The target, a YheU family protein from a Bdellovibrionales bacterium: MLAITNGNKKDEEYLEIPRARISSPALSSLIEEFILREGTDYGHTETSLEEKKRVVYKQLDSGRVKIVYSLTTQNTTLILSEDLARL

The starting nanobody (VHH): QVQLQESGGGLVQPGGSLRLSCAASGDISNAILTGWYRQSPGKQRELVATIFSGGDTYHVYSVKGRFTISRENAKNAWYLQMNSLKPEDTGVYYCHANPGARRNSWGQGTQVTVSS

In silico complex, binder last:
């Protein structure tokens, strides 16, 4: 598993996107792409895509995960709130 | 693969107005965001304004109050109304769409020149 990097956040400009600004179909697609991109084989993969999506939705509801748009890469992705706070 | 086409650029005097349009070749109703960037000679492409799929907008400080982005999902189009134009607004304006994650589409650009 890749460790969440401390990253050089001074080199990246981004825009936090409140989930209320994103339609439900667009949010579902973003979450799905995030999960597939972060796919890590731990040797025992018992969690379905549907279950992983549900976890991410709960993390968004709780504020643990945020949606960001990177002005540098022009990509939209999910980030842990603790990582965003270190900016 | 959505293709984007800008229109509405041109030459205008300081204080004038222009309206840029972007037409998409496909359905953009679920695109997370659509927007406009601009690039002046010798500078990096910079964000001007973004409108999100939920309808809210974001404008950078240098254009806030002067430029207004809007989006018509039914027409697969979005617009930039530019008022009170200044010489520093001169540049090539690109429409942009991010349907999700790493999928970005860009237009070819339309020239906006603000000069007396």

The site on the target takes in helical residues (Arg21, Pro25, Ala26, Leu30, Glu33, Arg37), strand residues (Leu15, Tyr69, Gln74, Asn75, Thr76) and loop residues (Met1, Ile17, Ile22, Ser23, Leu71, Thr73). Numbering is sequential along each chain and follows no antibody scheme. All structures and outcomes here are computed predictions, untested by experiment. Each mutant is compared with the parent sequence, meaning the best design so far. At first that is the starting nanobody, which cannot be placed reliably on the target.

The I32N mutant, edited in CDR1, is predicted to bind more weakly than the parent sequence. It exchanges a branched hydrocarbon for a polar amide. Neither design has a dependable placement, so no particular contact can account for the difference.

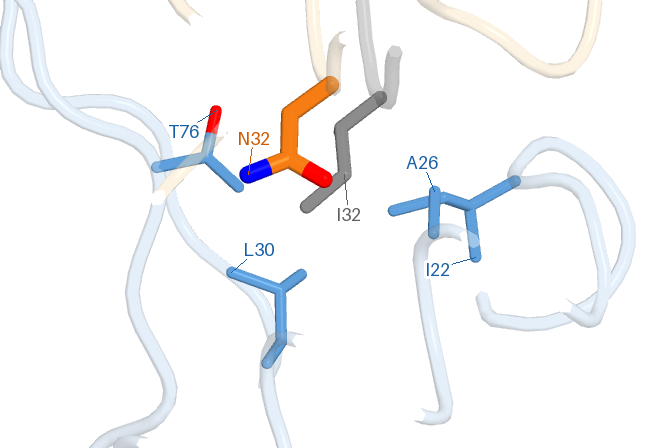
The I32N edit near target Ile22, Ala26, Leu30 and Thr76, with the old side chain in gray, the new one in orange and target residues in blue. Each close-up shows one of several predicted models, with close polar atoms joined by dashes; the discussion ignores those that don't recur across predictions.

Combining F52A in CDR2 with N104E in CDR3 gives a poorer predicted binder. One edit removes an aromatic ring and the other introduces a negative charge. The binding mode is uncertain before and after, and the two effects cannot be separated.

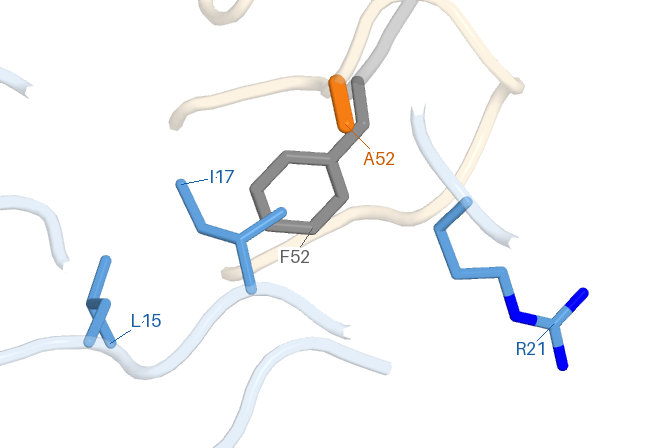
The F52A edit with target Leu15, Ile17 and Arg21.

With T34M, in CDR1, the nanobody is predicted to bind more tightly. The complex now takes on a defined arrangement, yet binder Met34 has no consistent contact with the target. Replacing a β-branched threonine with a longer, flexible, nonpolar side chain may help from within the nanobody, perhaps by supporting the binding loops, though that is only an inference. This mutant becomes the parent sequence.

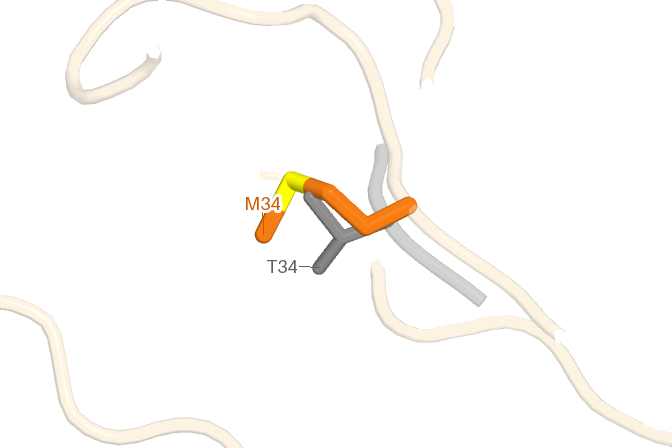
The T34M edit, with no target residue close enough to be drawn.

Next door in CDR1, L33I makes a poorer predicted binder. Binder Leu33 rests against target Tyr69. Isoleucine keeps that contact and also reaches target Ile17, but in CDR3 Ala101 no longer lies against target Glu33. The two side chains are isomers, so the cost probably comes from shape, with the branch moved closer to the backbone.

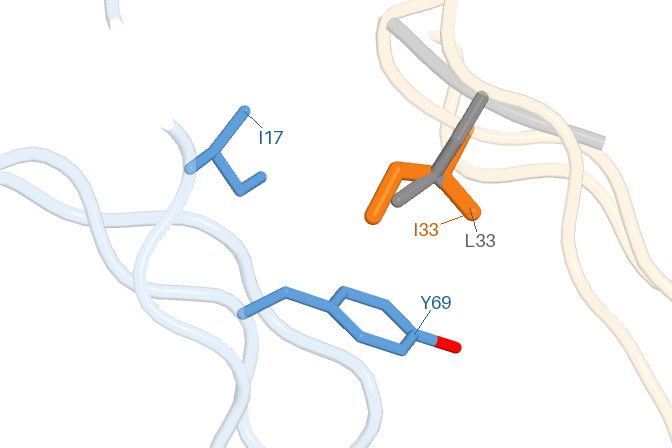
The L33I edit with target Ile17 and Tyr69.

The L33Y mutant is predicted to bind far more weakly. Where leucine sits against target Tyr69, there is now a larger, rigid ring with a hydroxyl, and the nanobody no longer settles into a reliable position. Either the bulk or the added polarity could be at fault.

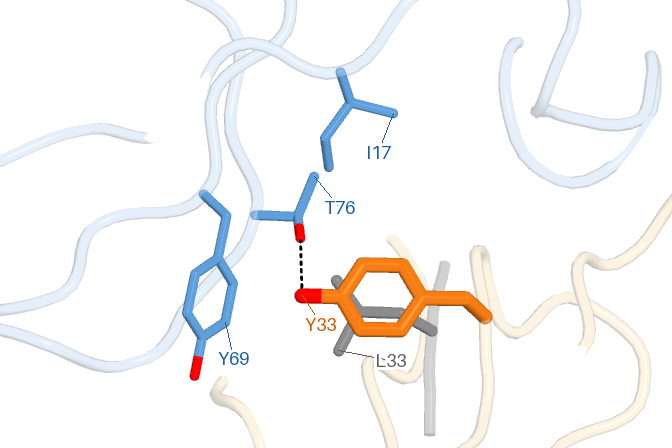
The L33Y edit with target Ile17, Tyr69 and Thr76.

L33F also yields a far poorer predicted binder. The defined arrangement that holds leucine against target Tyr69 is again lost. Phenylalanine has no hydroxyl, so the ring itself is the likelier problem in both aromatic mutants. Together with the isoleucine result, this suggests a space closely fitted to leucine.

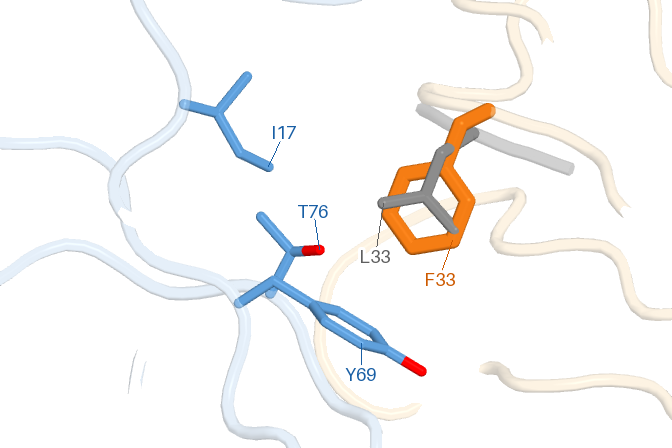
The L33F edit with target Ile17, Tyr69 and Thr76.

Shortening the preceding CDR1 residue with I32V gives a mutant predicted to bind more weakly. Binder Ile32 nestles against target Leu30 and Thr76. Valine keeps Thr76 and meets Ile22 but loses Leu30, while binder His96 comes away from target Gln74. Being one carbon smaller, valine may fill this largely nonpolar patch less completely.

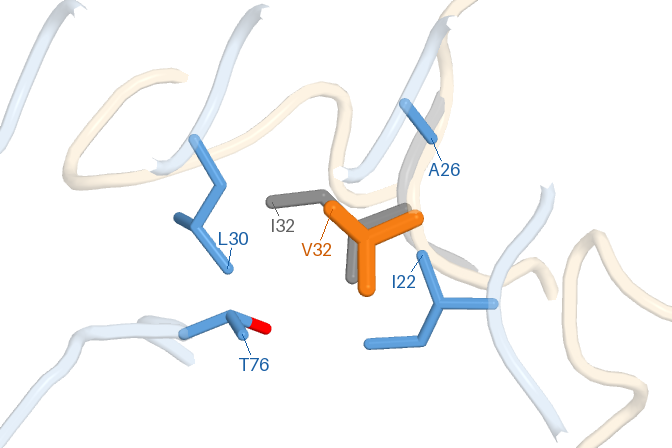
The I32V edit with target Ile22, Ala26, Leu30 and Thr76.

In CDR2, F52T produces a far poorer predicted binder. The ring of binder Phe52 lies against target Ile17 and Arg21, and with threonine there the complex can no longer be modelled with confidence. A broad aromatic face suits both an aliphatic side chain and the long arm of an arginine, and a small polar residue probably cannot cover that surface.

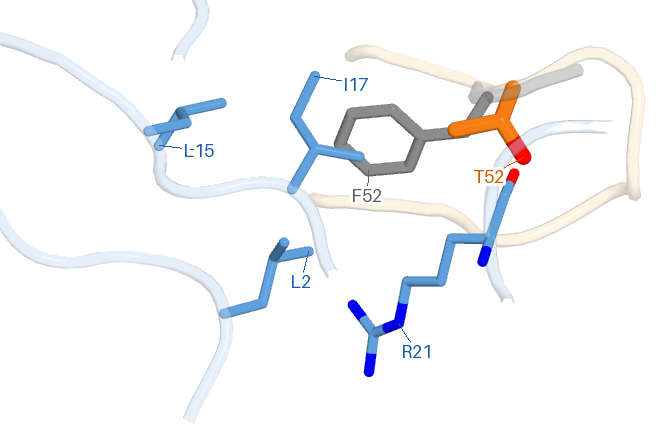
The F52T edit, with the mutant laid onto the earlier design's pose, beside target Leu2, Leu15, Ile17 and Arg21.

A mutant carrying S53D in CDR2 and R103Y in CDR3 is predicted to bind much more weakly. In the parent sequence, binder Ser53 hydrogen bonds to the backbone of target Ser23, while Arg103 has no lasting target contact. The mutant has no trustworthy placement. A charged carboxylate may fit badly where a small hydroxyl meets the backbone, but the tyrosine could also contribute.

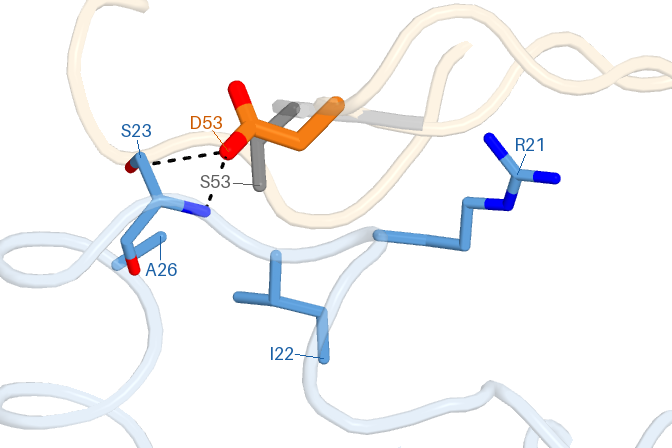
The S53D edit with target Arg21, Ile22, Ser23 and Ala26.

The adjacent CDR3 edits G100S and A101G together make a better predicted binder. Binder Ser100 only grazes target Glu33, as the glycine did. Gly101 gives up the alanine's packing against Glu33 but keeps the main-chain hydrogen bonds to that residue and to the backbone of target Thr76. Elsewhere, binder Phe52 and Tyr58 gain contact with target Met1. Moving the glycine one place along may let the loop sit more comfortably, although neither edit can be credited alone. Both are carried forward.

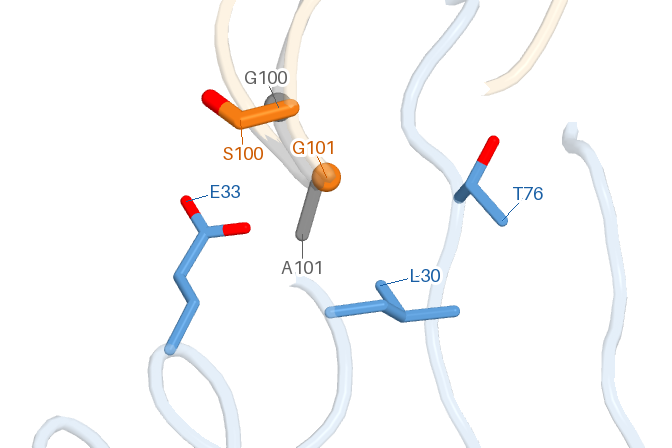
The G100S and A101G edits with target Leu30, Glu33 and Thr76.

Also in CDR3, P99L gives a mutant predicted to bind more tightly. Neither proline nor leucine holds a contact with the target here. However, binder Ser100 now hydrogen bonds to target Glu33, and binder Ile32 extends its packing to target Ile22. Removing the proline ring frees the backbone, which plausibly lets the neighboring serine turn toward the glutamate. Leu99 joins the parent sequence.

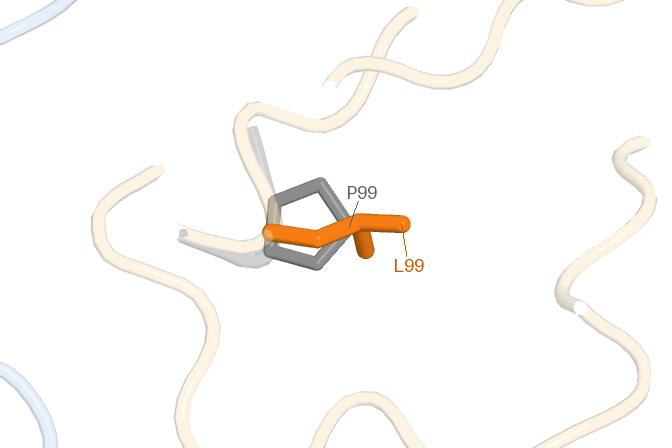
The P99L edit, with no target residue near enough to be shown.

D56E, in CDR2, leaves predicted binding about the same. Like binder Asp56, the glutamate lies along target Arg21 and forms a salt bridge with it. The flexible arginine seems to accommodate either length of acid, and the parent sequence keeps its aspartate.

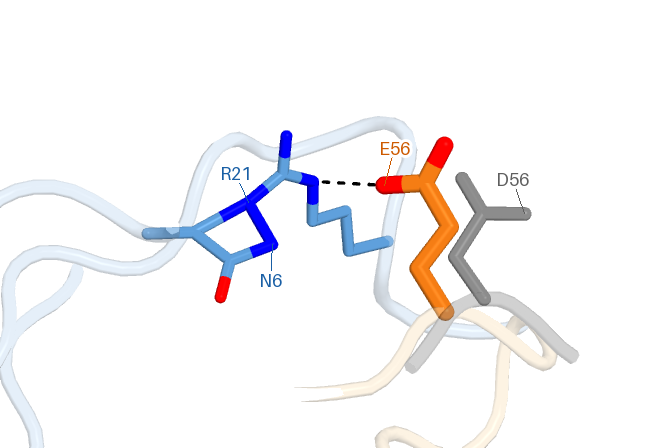
The D56E edit with target Asn6 and Arg21.

The G101V mutant, edited in CDR3, is a poorer predicted binder. Valine preserves the glycine's main-chain hydrogen bonds to target Glu33 and Thr76 and adds packing against Leu30 and Glu33, while binder Asn98 gains contact with target Tyr69. But binder Ile32 loses touch with target Ile22 and Leu30, and the backbone of binder Arg102 loses its hydrogen bond to Glu33. The branched side chain appears to win its contacts by displacing more useful ones.

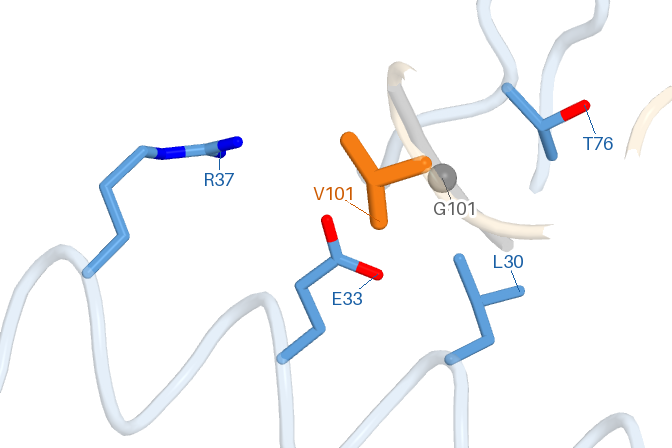
The G101V edit with target Leu30, Glu33, Arg37 and Thr76.

Reversing a CDR3 charge with R102E makes no clear difference to predicted binding. Binder Arg102 lies against target Asn75 and Arg37, placing like charges close together. Glutamate turns that pairing into a salt bridge and keeps both the packing and the backbone hydrogen bond to target Glu33. The contacts do not explain why this brings no gain, though the new acid's nearness to Glu33 might offset the benefit. Arg102 stays.

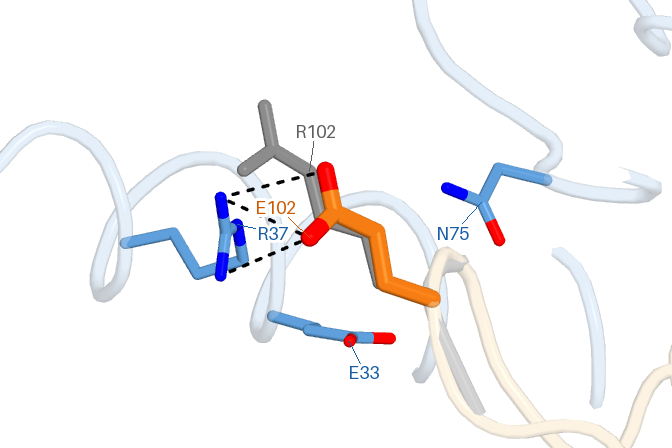
The R102E edit with target Glu33, Arg37 and Asn75.

When I32V is made in the parent sequence that now carries Leu99, Ser100 and Gly101, the mutant is predicted to bind about as tightly as before. Binder Ile32 touches target Ile22, Leu30 and Thr76, whereas valine reaches only Ile22. The hydrogen bonds from binder Ser100, Gly101 and Arg102 to target Glu33 also disappear. These losses would suggest a penalty, so the contacts leave the outcome unexplained. The cost of this edit seems to depend on the surrounding sequence, and isoleucine is retained.

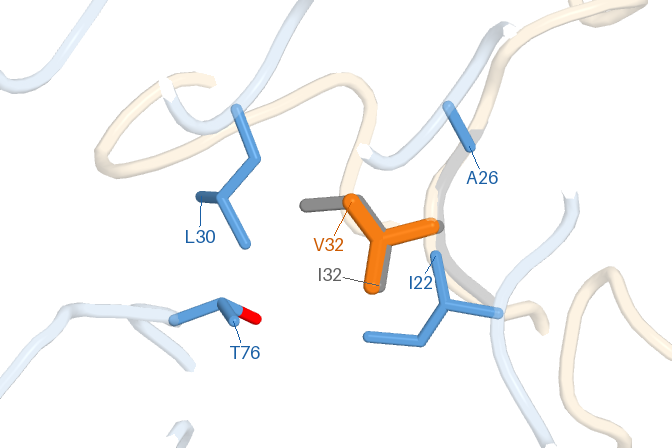
The I32V edit with target Ile22, Ala26, Leu30 and Thr76.

Pairing N30P in CDR1 with D56L in CDR2 gives a far poorer predicted binder. Binder Asn30 only brushes target Pro25 and Ala26, and proline is just as peripheral, by Ala26 and Ser29. Leu56 still lies along target Arg21 but cannot form the aspartate's salt bridge. Binder Asn98 picks up target Tyr69, while Phe52 loses Arg21, Ser53 loses a hydrogen bond to Ser23, and His96 loses Gln74. Removing the acid may loosen CDR2 as a whole, but proline could equally distort CDR1, and the pair is not tested separately.

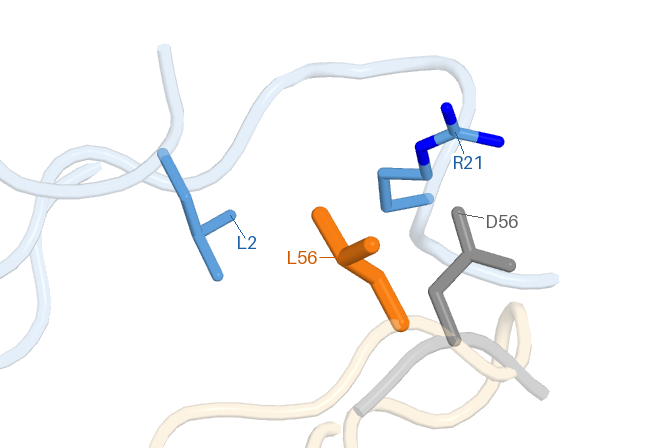
The D56L edit with target Leu2 and Arg21.

The best design carries T34M, P99L, G100S and A101G. It is a far better predicted binder than the starting nanobody, and its interface is modelled with confidence.

Its sequence: QVQLQESGGGLVQPGGSLRLSCAASGDISNAILMGWYRQSPGKQRELVATIFSGGDTYHVYSVKGRFTISRENAKNAWYLQMNSLKPEDTGVYYCHANLSGRRNSWGQGTQVTVSS

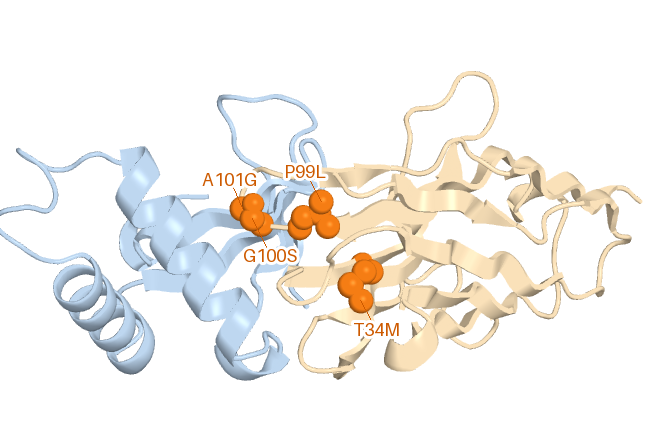
The whole final complex, with the target in pale blue, the binder in pale orange and the side chains that differ from the start as orange spheres.

For this target, the predictions favor closely fitted aliphatic side chains in CDR1. Binder Leu33 suits target Tyr69, and Ile32 covers target Ile22, Leu30 and Thr76, with valine at best its equal. In CDR2 they favor an aromatic ring at position 52, against target Met1, Ile17 and Arg21, and either acid at 56 for the salt bridge to Arg21. Binder Ser53 hydrogen bonds to target Ser23 and looks worth keeping, though it is never changed alone.

In CDR3, the predictions favor a backbone that can approach the target closely. Leucine is preferred to proline at 99, Ser100 offers a hydroxyl to target Glu33, and Gly101 makes main-chain hydrogen bonds to Glu33 and Thr76. Position 102 accepts either arginine or glutamate. Met34 is favored despite having no steady part in the interface.

Other modelled contacts are never probed on their own. Binder Tyr37 and His96 meet target Tyr69 and Gln74, Asn98 and Asn104 hydrogen bond along the Gln74 to Thr76 strand, and Gly54 pairs with the backbone of Arg21. Binder Leu47, Tyr58 and Trp106 add packing against target Leu71, Leu15 and Gln74, respectively.

The predictions weigh most heavily against aromatic rings at binder position 33 and a small polar residue at 52. They also disfavor isoleucine at 33, asparagine at 32 and valine at 101, and they give reason for caution with aspartate at 53, proline at 30 and loss of the acid at 56, each seen only alongside another edit.